# Mutating an antibody Fv against a DUF3795 domain-containing protein

The starting design was an antibody Fv that sat across a largely helical surface of a DUF3795 domain-containing protein. All structures and binding outcomes here were predicted by computation rather than measured.

Target: MSRISNNLVAPCGMNCGICQAYLRKENKCPGCFSGRKVNGEPIKCGRRLCKERKGDFCFECDKFPCDSIKRLDKRYREKYGMSEIENLEYIRDCGIEKFVKHEQKKWQSDKGTLCVQDKKYYK

Starting design: VH: EVQLVESGGGLVQPGGSLRLSCAASGFTEDIQLLHWVRQAPGKGLEWVARINFQPGRSRYADSVKGRFTISADTSKNTAYLQMNSLRAEDTAVYYCARIDSEEPGGPGAFDYWGQGTLVTVSS VL: DIQMTQSPSSLSASVGDRVTITCRASQDITLATRQRLAWYQQKPGKAPKLLIYWADKLESGVPSRFSGSGSGTDFTLTISSLQPEDFATYYCQQYYGNPLTFGQGTKVEIK

Modelled complex:
């Protein structure tokens, strides 16, 4: 079981370490910073590729919270019960290392990593 | 013991300069964000500036922009407020403040304040 | 900038009274379904103390006679039974956007 690490936290505040695309064995996404692909084509993500962001995370943008992050956040809150905006605010205020330790406790156990989308454990 | 300790206040003439420090101690994690909030005698609270310790990004209130510079020394968990071109209206108690939360979605407001340091700008 | 307007500016009340302070934001301060609104208590010569965050969540160690309510632009701090130690100035604060802004304060005096 790979531990959730700083490199798995996307600029949008998504914890890629709990994403089905990262956790699955087949056609595995390596995380947001590694150039994800679907069907051989790089995933195009406006938040990852955003030119307005002046740092690693969306909270470093002068326009935060912009409409793009609000739409993503609304979808994840409603469908999966997880907020990228709350993650971003926590990383900004308390730091990435504290966030990762929290995420390890919340999503990882001796059963493996709990996936945010399908609620299955992956070892 | 968790503490924020301000220092560097004093009496200074208009047009002069002063450097305030805010030292953080007793926290289990390195500080990622510090704010300065001031209160003129008999007046309300006014936000002044903030700094993210990494990547060292800062923001300022319009009333101090161009005159004050906030900086940080991450190895010492200390923020600084360099105040130049001081005016009588800058007379205030200057507080440093931070947010410390155990989880995403926790407190997003200032739960830690220092004791304040008085700056008096007077001829 | 988001302006925060408190009412009243001051009030006098007796021990045991129910006290209500209002705060209005110049725009909606909801983000991710939560209100970015805090309430602080400040006693003379002391730093502010956080009472309420998310408009209605009580900070740890704050007495249960304090409560907050409201959404969007209109918010209320209530002290259900005023105690002598509640003599203070109270501030609301938005943390939705930059710059962070405070209400002008409400001074609560004991009769």
């Amino acid at each position: 079981m790979s531990r959730i690490s700083n490199n798995l936290v996307a600029p949008c505040g998504m914890n890629c370490g709990i994403c089905q695309a990262y956790l699955r064995k087949e056609n595995k996404c390596p995380g947001c910073f590694s150039g994800r692909k679907v069907n051989g084509e790089p995933i195009k993500c406006g938040r990852r590729l955003c030119k307005e962001r002046k740092g690693d995370f969306c909270f470093e943008c002068d326009k935060f919270p912009c409409d793009s992050i609000k739409r993503l956040d609304k979808r994840y809150r409603e469908k999966y019960g997880m907020s990228e905006i709350e993650n971003l605010e926590y990383i900004r205020d308390c730091g990435i290392e504290k966030f990762v330790k929290h995420e390890q406790k919340k999503w990882q156990s001796d059963k493996g990593t709990l996936c945010v989308q399908d609620k299955k454990y992956y070892k | 013991e968790v503490q924020l300790v301000e220092s560097g206040g004093g009496l200074v003439q208009p047009g002069g300069s002063l450097r305030l420090s805010c030292a953080a101690s007793g926290f289990t994690e390195d500080i990622q964000l510090l704010h300065w909030v001031r209160q003129a005698p008999g007046k309300g609270l006014e936000w002044v500036a903030r700094i993210n310790f990494q990547p060292g990004r800062s923001r300022y209130a319009d009333s101090v922009k161009g005159r004050f510079t906030i900086s940080a020394d991450t190895s010492k968990n200390t923020a600084y407020l360099q105040m130049n071109s001081l005016r009588a209206e800058d007379t205030a108690v200057y507080y440093c403040a931070r947010i410390d939360s155990e989880e995403p979605g926790g407190p997003g407001a200032f739960d830690y304040w220092g004791q304040g340091t008085l700056v008096t700008v007077s001829s | 900038d988001i302006q925060m307007t408190q009412s009243p500016s001051s009030l006098s009340a007796s021990v045991g009274d129910r006290v209500t302070i209002t705060c209005r934001a110049s725009q909606d301060i909801t983000l991710a379904t939560r209100q970015r609104l805090a309430w602080y208590q400040q006693k003379p010569g002391k730093a502010p103390k956080l009472l309420i965050y998310w408009a209605d969540k009580l900070e740890s160690g704050v007495p249960s006679r304090f409560s907050g309510s409201g959404s969007g632009t209109d918010f209320t701090l209530t002290i259900s039974s005023l105690q002598p130690e509640d003599f203070a100035t109270y501030y609301c604060q938005q943390y939705y956007g930059n710059p962070l802004t405070f209400g002008q304060g409400t001074k609560v005096e004991i009769k």

Numbering runs sequentially along each chain, and binder residues are marked heavy or light. Heavy CDR-H3 lay against target Tyr90, Lys98 and His102, with CDR-H1 alongside, while CDR-H2 met the target loop bearing Glu60 and Asp62. The light chain reached target Pro65, Lys70, Ile85 and Glu89.

## Round 1: heavy Gly105Ile

Heavy Gly105, in CDR-H3, grazed target Glu86. The Gly105Ile variant was predicted to be a much weaker binder than the starting design. It could not be placed reliably on the target, perhaps because a bulky, branched residue disturbed the loop's turn.

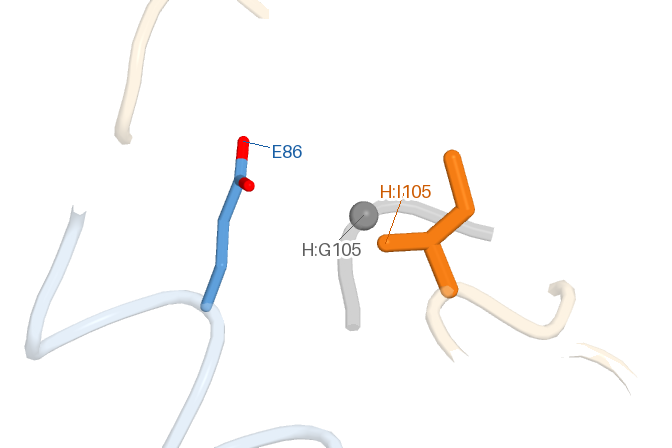
Heavy Gly105Ile beside target Glu86, with the old residue gray, the new one orange and the target blue. Dashes in these pictures mark polar contacts in a single prediction; the text counts only contacts that most of the models share.

## Round 2: heavy Leu33Gly and Pro104Ile, light Leu31Phe and Arg36Tyr

Heavy Leu33 rested on target Asp93, and heavy Pro104 on target Tyr90, Phe99 and His102. Light Leu31 touched target Pro65, Lys70 and Ile85, while light Arg36 paired with target Glu89. With all four mutated, the modelled grip loosened sharply. No dependable pose emerged, and this round could not single out a cause.

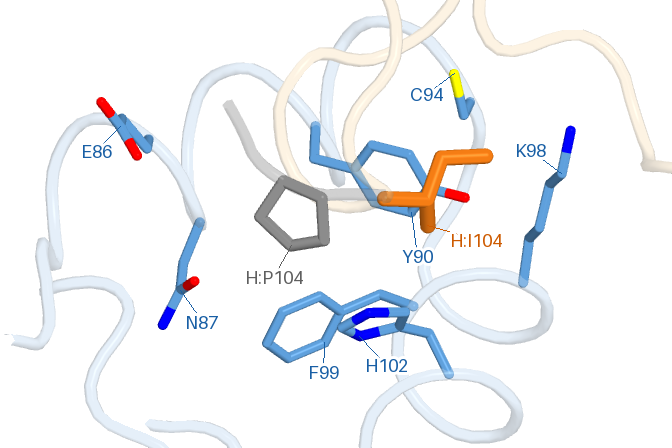
Heavy Pro104Ile laid onto the earlier pose, near target Tyr90, Phe99 and His102.

## Round 3: heavy Asn52Gln

Heavy Asn52, in CDR-H2, brushed target Phe59 and Arg92. With Asn52Gln made, the Fv was expected to bind better, and it became the working design. Glutamine only skimmed target Phe59 and Glu60. Its longer reach may have helped, but these contacts did not explain the gain.

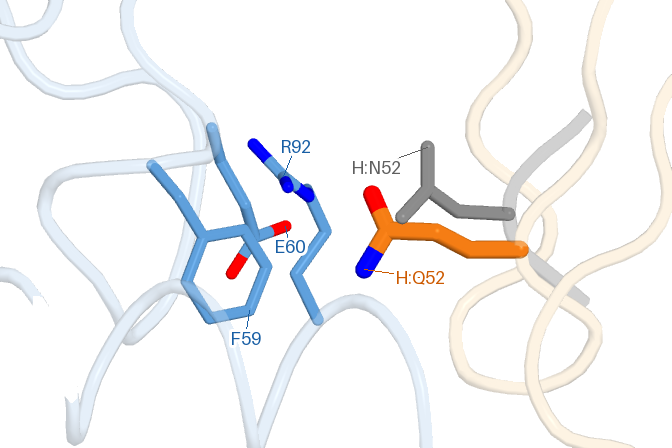
Heavy Asn52Gln near target Phe59, Glu60 and Arg92.

## Round 4: heavy Glu103Lys

Heavy Glu103, in CDR-H3, leaned on target His102. The Glu103Lys variant was computed to be a far weaker binder than the working design. Its placement was uncertain; positive charge may be unwelcome near a target helix that carries several lysines.

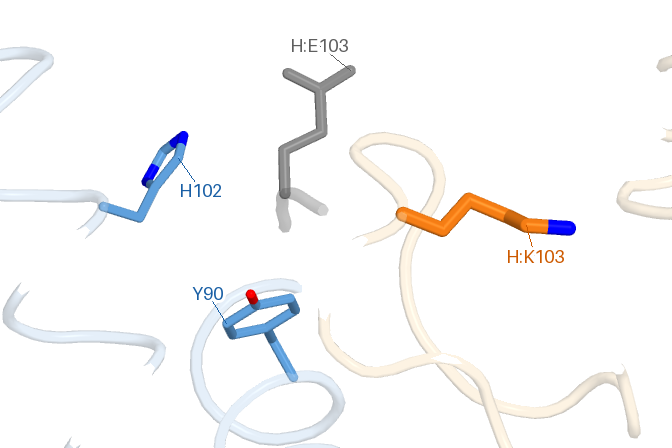
Heavy Glu103Lys laid onto the earlier pose, beside target Tyr90 and His102.

## Round 5: heavy Pro104Leu

Heavy Pro104 nestled against target Tyr90, Phe99 and His102. With Pro104Leu, the predicted grip loosened. Leucine lost target Phe99, and heavy Glu29 lost its salt bridge to target Lys101. Proline's compact ring probably suited this aromatic patch while holding the loop in shape.

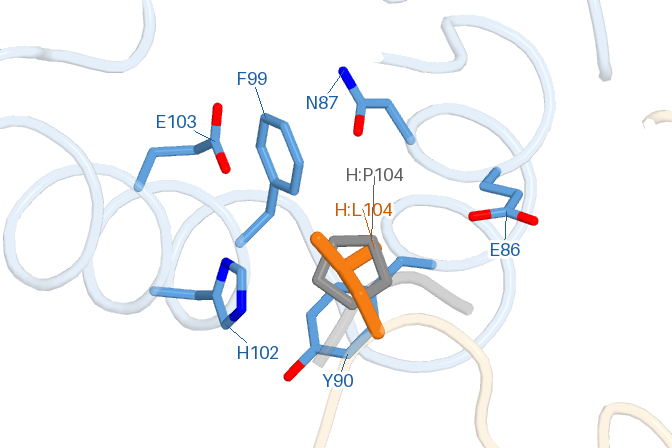
Heavy Pro104Leu among target Tyr90, Phe99 and His102.

## Round 6: light Thr33Gly

Light Thr33, in CDR-L1, made glancing contact with target Arg77. With Thr33Gly, the Fv was predicted to bind better, and the mutation was kept. That contact stayed marginal, but neighboring light Ala32 now met target Ile85. Glycine's backbone freedom may have let the loop settle closer.

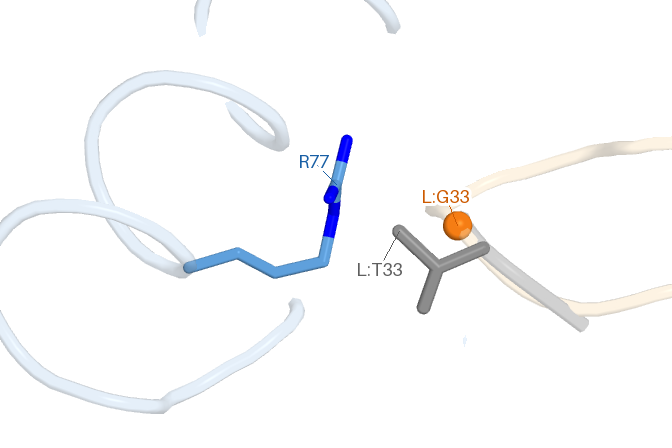
Light Thr33Gly beside target Arg77.

## Round 7: heavy Glu29Asp, Pro55Ser, Glu102Asp and Gly105Pro

Heavy Glu29, in CDR-H1, lay against target Lys98. The others made only faint contact: heavy Pro55 with target Glu60, heavy Glu102 with target Tyr90 and His102, and heavy Gly105 with target Glu86. The combined variant was modelled as a stronger binder, and all four mutations were carried forward.

Heavy Asp29 and Asp102 both formed salt bridges to target Lys98, and the latter made a backbone hydrogen bond with target Tyr90. Heavy Ser55 hydrogen-bonded to target Glu60, and heavy Pro105 rested on target Glu86. Better charge pairing and a stiffer loop are plausible contributors, though their shares were not separated.

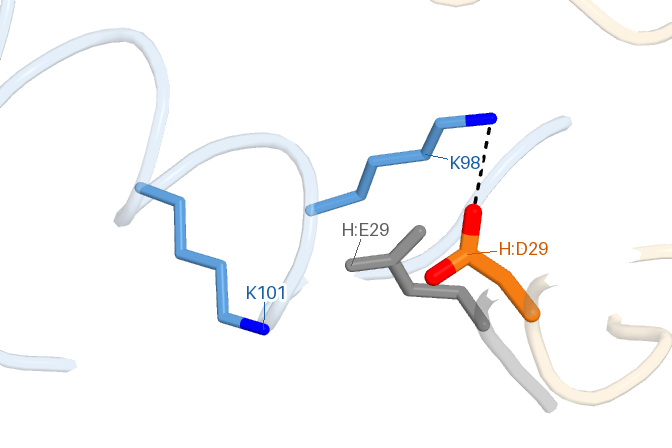
Heavy Glu29Asp near target Lys98 and Lys101.

## Round 8: heavy Ser101Ile

Heavy Ser101 made backbone hydrogen bonds with target Tyr90 and Lys98. With Ser101Ile, the computed grip loosened greatly. Isoleucine pressed against target Tyr90, Asp93 and Cys94, but the loop's backbone bonds to target Tyr90 disappeared, as did heavy Asp100's salt bridge. The extra bulk probably displaced a polar network worth more than the added packing.

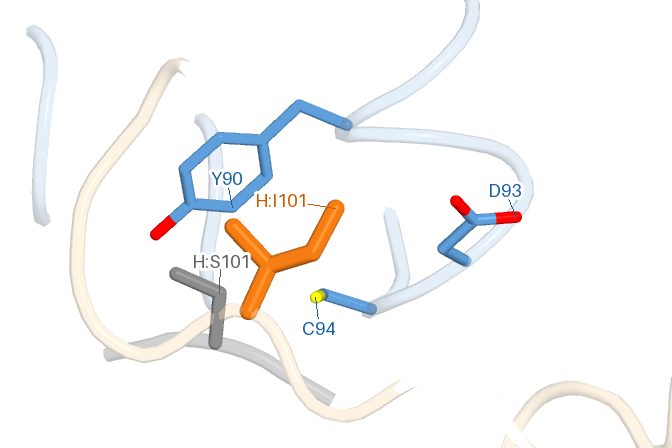
Heavy Ser101Ile beside target Tyr90, Asp93 and Cys94.

## Round 9: heavy Asp100Thr, Ser101Lys and Pro104Arg, light Tyr96Arg

Heavy Asp100 paired with target Lys98, heavy Ser101 bonded to target Tyr90 and Lys98, and heavy Pro104 touched target Tyr90 and His102. Light Tyr96, in CDR-L3, hydrogen-bonded to target Lys70. With these mutations, the Fv was expected to bind far worse.

The pose shifted, leaving heavy Thr100 and Lys101 without stable partners. Heavy Arg104 approached target Lys106, and light Arg96 approached target Lys70, suggesting that repulsion contributed.

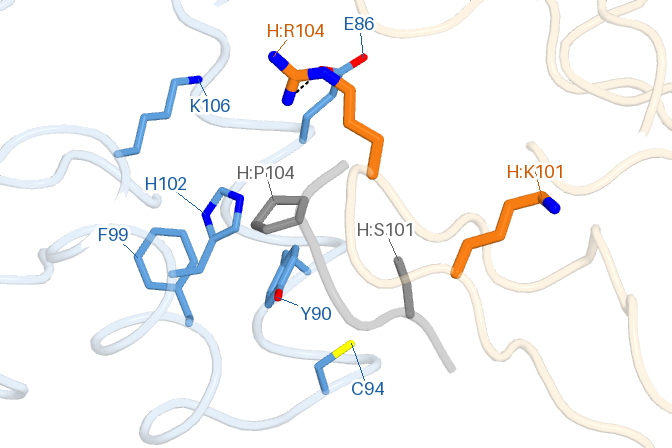
Heavy Pro104Arg and Ser101Lys with target Tyr90, His102 and Lys106.

## Round 10: light Leu31Phe

Light Leu31 sat among target Pro65, Lys70 and Ile85. The variant with Leu31Phe alone was predicted to be a much weaker binder. No trustworthy pose was found. A rigid aromatic ring may be too large for this hydrophobic niche.

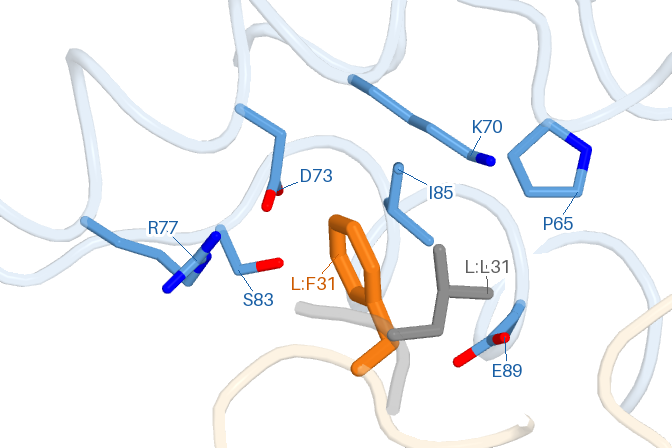
Light Leu31Phe near target Pro65, Lys70 and Ile85.

## Round 11: heavy Arg57Tyr

Heavy Arg57, in CDR-H2, touched target Lys54 and formed a salt bridge with target Glu60. With Arg57Tyr, the modelled grip neither tightened nor loosened appreciably, so arginine stayed. Tyrosine lay against target Glu60 and hydrogen-bonded to target Asp62, apparently a roughly even trade.

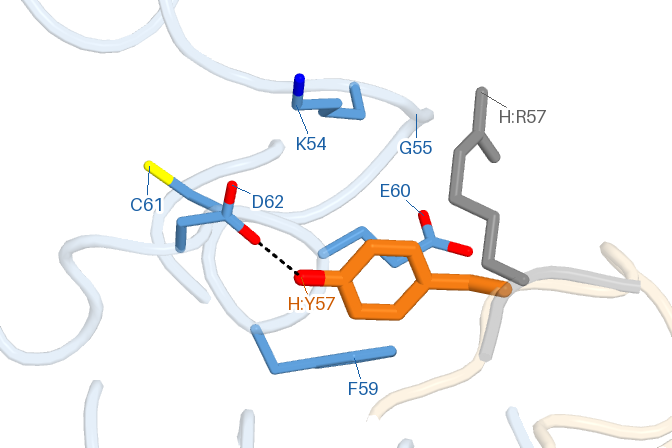
Heavy Arg57Tyr beside target Lys54, Glu60 and Asp62.

## Round 12: heavy Gln52Met, Ser55Leu, Asp102Val and Glu103Leu

By now, heavy Gln52 rested on target Phe59 and hydrogen-bonded to the backbone of target Arg92. Heavy Ser55 bonded to target Glu60, heavy Asp102 engaged target Tyr90 and Lys98, and heavy Glu103 touched target His102. With all four replaced, the Fv was predicted to bind worse.

Heavy Met52 packed against target Phe59 and Arg92, but the other new residues made little or no contact. Hydrophobic side chains probably could not compensate for the lost polar bonds.

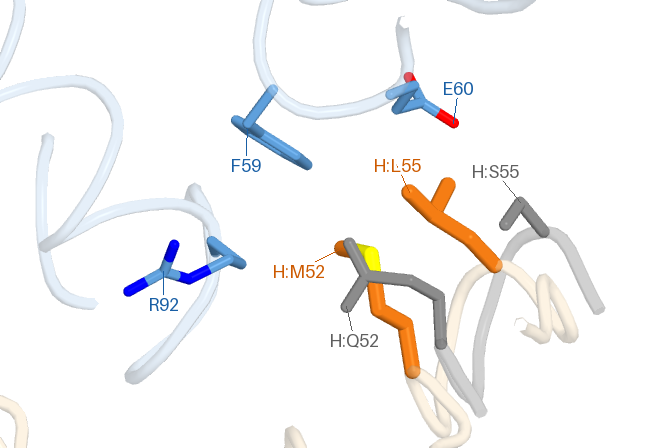
Heavy Gln52Met and Ser55Leu near target Phe59, Glu60 and Arg92.

## Round 13: heavy Leu33Ala and Gln52Glu, light Leu31Thr and Tyr96Gln

Heavy Leu33 touched target Arg92, and heavy Gln52 met target Phe59 and Arg92. Light Leu31 occupied its niche, and light Tyr96 bonded to target Lys70. The predicted grip of this variant loosened.

Heavy Ala33 and light Gln96 kept only faint contacts, light Thr31 lost target Lys70, and heavy Glu52 put negative charge near target Glu60. Both reduced contact and repulsion may have mattered.

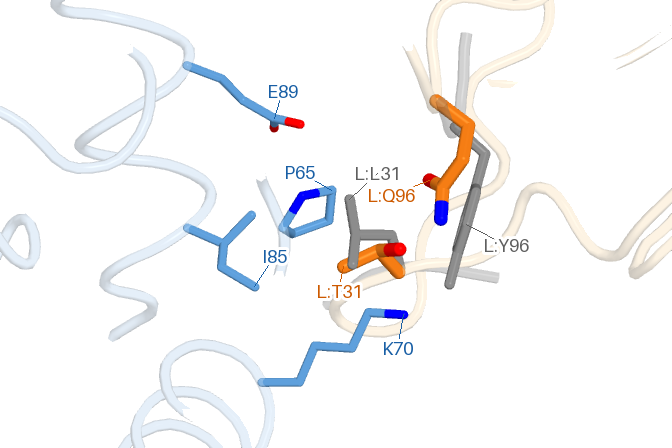
Light Leu31Thr and Tyr96Gln with target Pro65, Lys70 and Ile85.

## Round 14: heavy Pro105Asn

Heavy Pro105 rested on target Glu86. The Pro105Asn variant was computed to be a far weaker binder. Asparagine scarcely reached that glutamate, heavy Asp100 lost its salt bridge, and heavy Ser101 and Asp102 lost their backbone bonds to target Tyr90. Together with the earlier isoleucine result here, this suggested a position that governs loop shape.

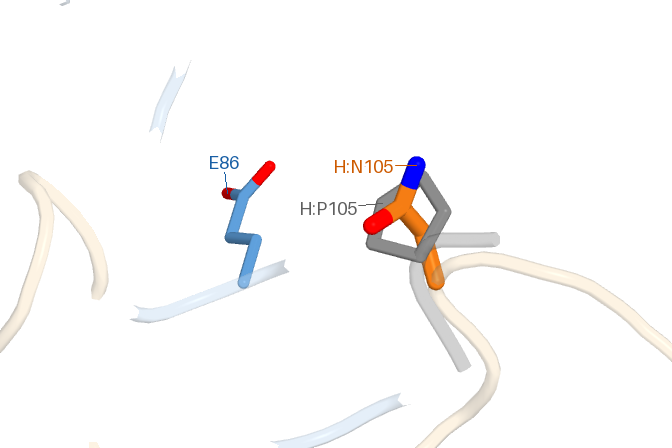
Heavy Pro105Asn beside target Glu86.

## Round 15: heavy Asp100Val

Heavy Asp100 formed a salt bridge with target Lys98. With Asp100Val, the Fv was expected to bind much worse. Valine found no lasting partner, and heavy Asp29, Ser101 and Glu103 also lost contacts. The aspartate probably anchored its surroundings as well as pairing with the lysine.

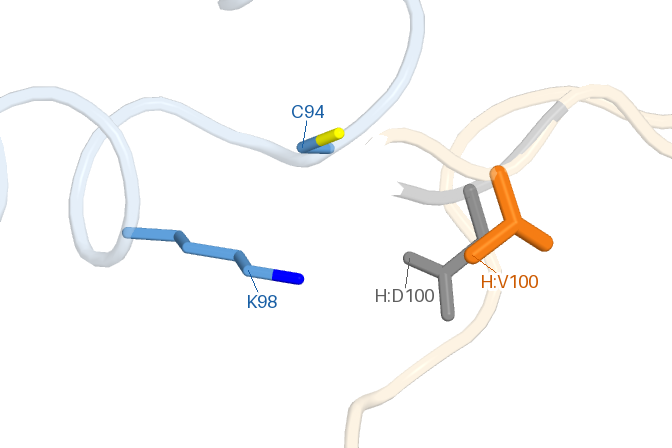
Heavy Asp100Val near target Cys94 and Lys98.

## Round 16: heavy Pro104Lys

Heavy Pro104 lay on target Tyr90 and His102. With Pro104Lys, the modelled grip loosened. Lysine kept both contacts, reached target Phe99 and hydrogen-bonded to target Asn87, yet heavy Ser101 and Asp102 lost backbone bonding. As with leucine, giving up proline's restraint seemed to cost contacts elsewhere.

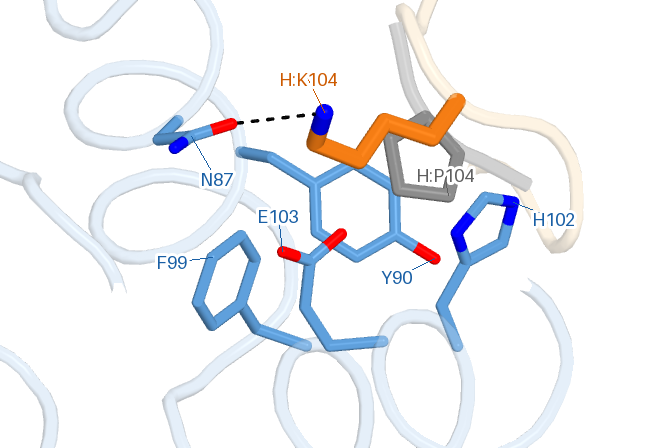
Heavy Pro104Lys among target Asn87, Tyr90, Phe99 and His102.

## The resulting design

The best design was the one reached in round 7, predicted to bind far better than the start, with a confidently modelled interface. It carried heavy Glu29Asp, Asn52Gln, Pro55Ser, Glu102Asp and Gly105Pro, plus light Thr33Gly.

Final design: VH: EVQLVESGGGLVQPGGSLRLSCAASGFTDDIQLLHWVRQAPGKGLEWVARIQFQSGRSRYADSVKGRFTISADTSKNTAYLQMNSLRAEDTAVYYCARIDSDEPPGPGAFDYWGQGTLVTVSS VL: DIQMTQSPSSLSASVGDRVTITCRASQDITLAGRQRLAWYQQKPGKAPKLLIYWADKLESGVPSRFSGSGSGTDFTLTISSLQPEDFATYYCQQYYGNPLTFGQGTKVEIK

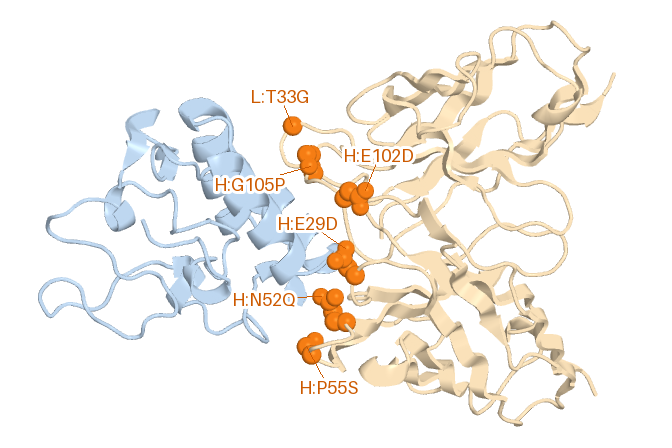
The final complex, with the target pale blue, the binder pale orange and side chains changed from the start as orange spheres.

## What this target wants

The predictions favored an acidic, precisely shaped CDR-H3. Aspartates at heavy 100 and 102 joined heavy Asp29 around target Lys98, with the clearest evidence for heavy Asp100. They also favored a small serine at heavy 101, glutamate over lysine at heavy 103, and prolines at heavy 104 and 105 against target Tyr90, His102 and Glu86.

In CDR-H2, the models favored glutamine at heavy 52 and polar partners for the target's acidic loop, with arginine or tyrosine serving at heavy 57. On the light chain they favored leucine at 31 and glycine at 33. Light Arg36 and Tyr96 supplied polar contacts but were never mutated alone.

The predictions argued against added positive charge in CDR-H3, extra bulk at heavy 101 or light 31, and replacing the prolines at heavy 104 and 105. New side-chain contacts did not pay when the loop's backbone hydrogen bonds were lost in exchange.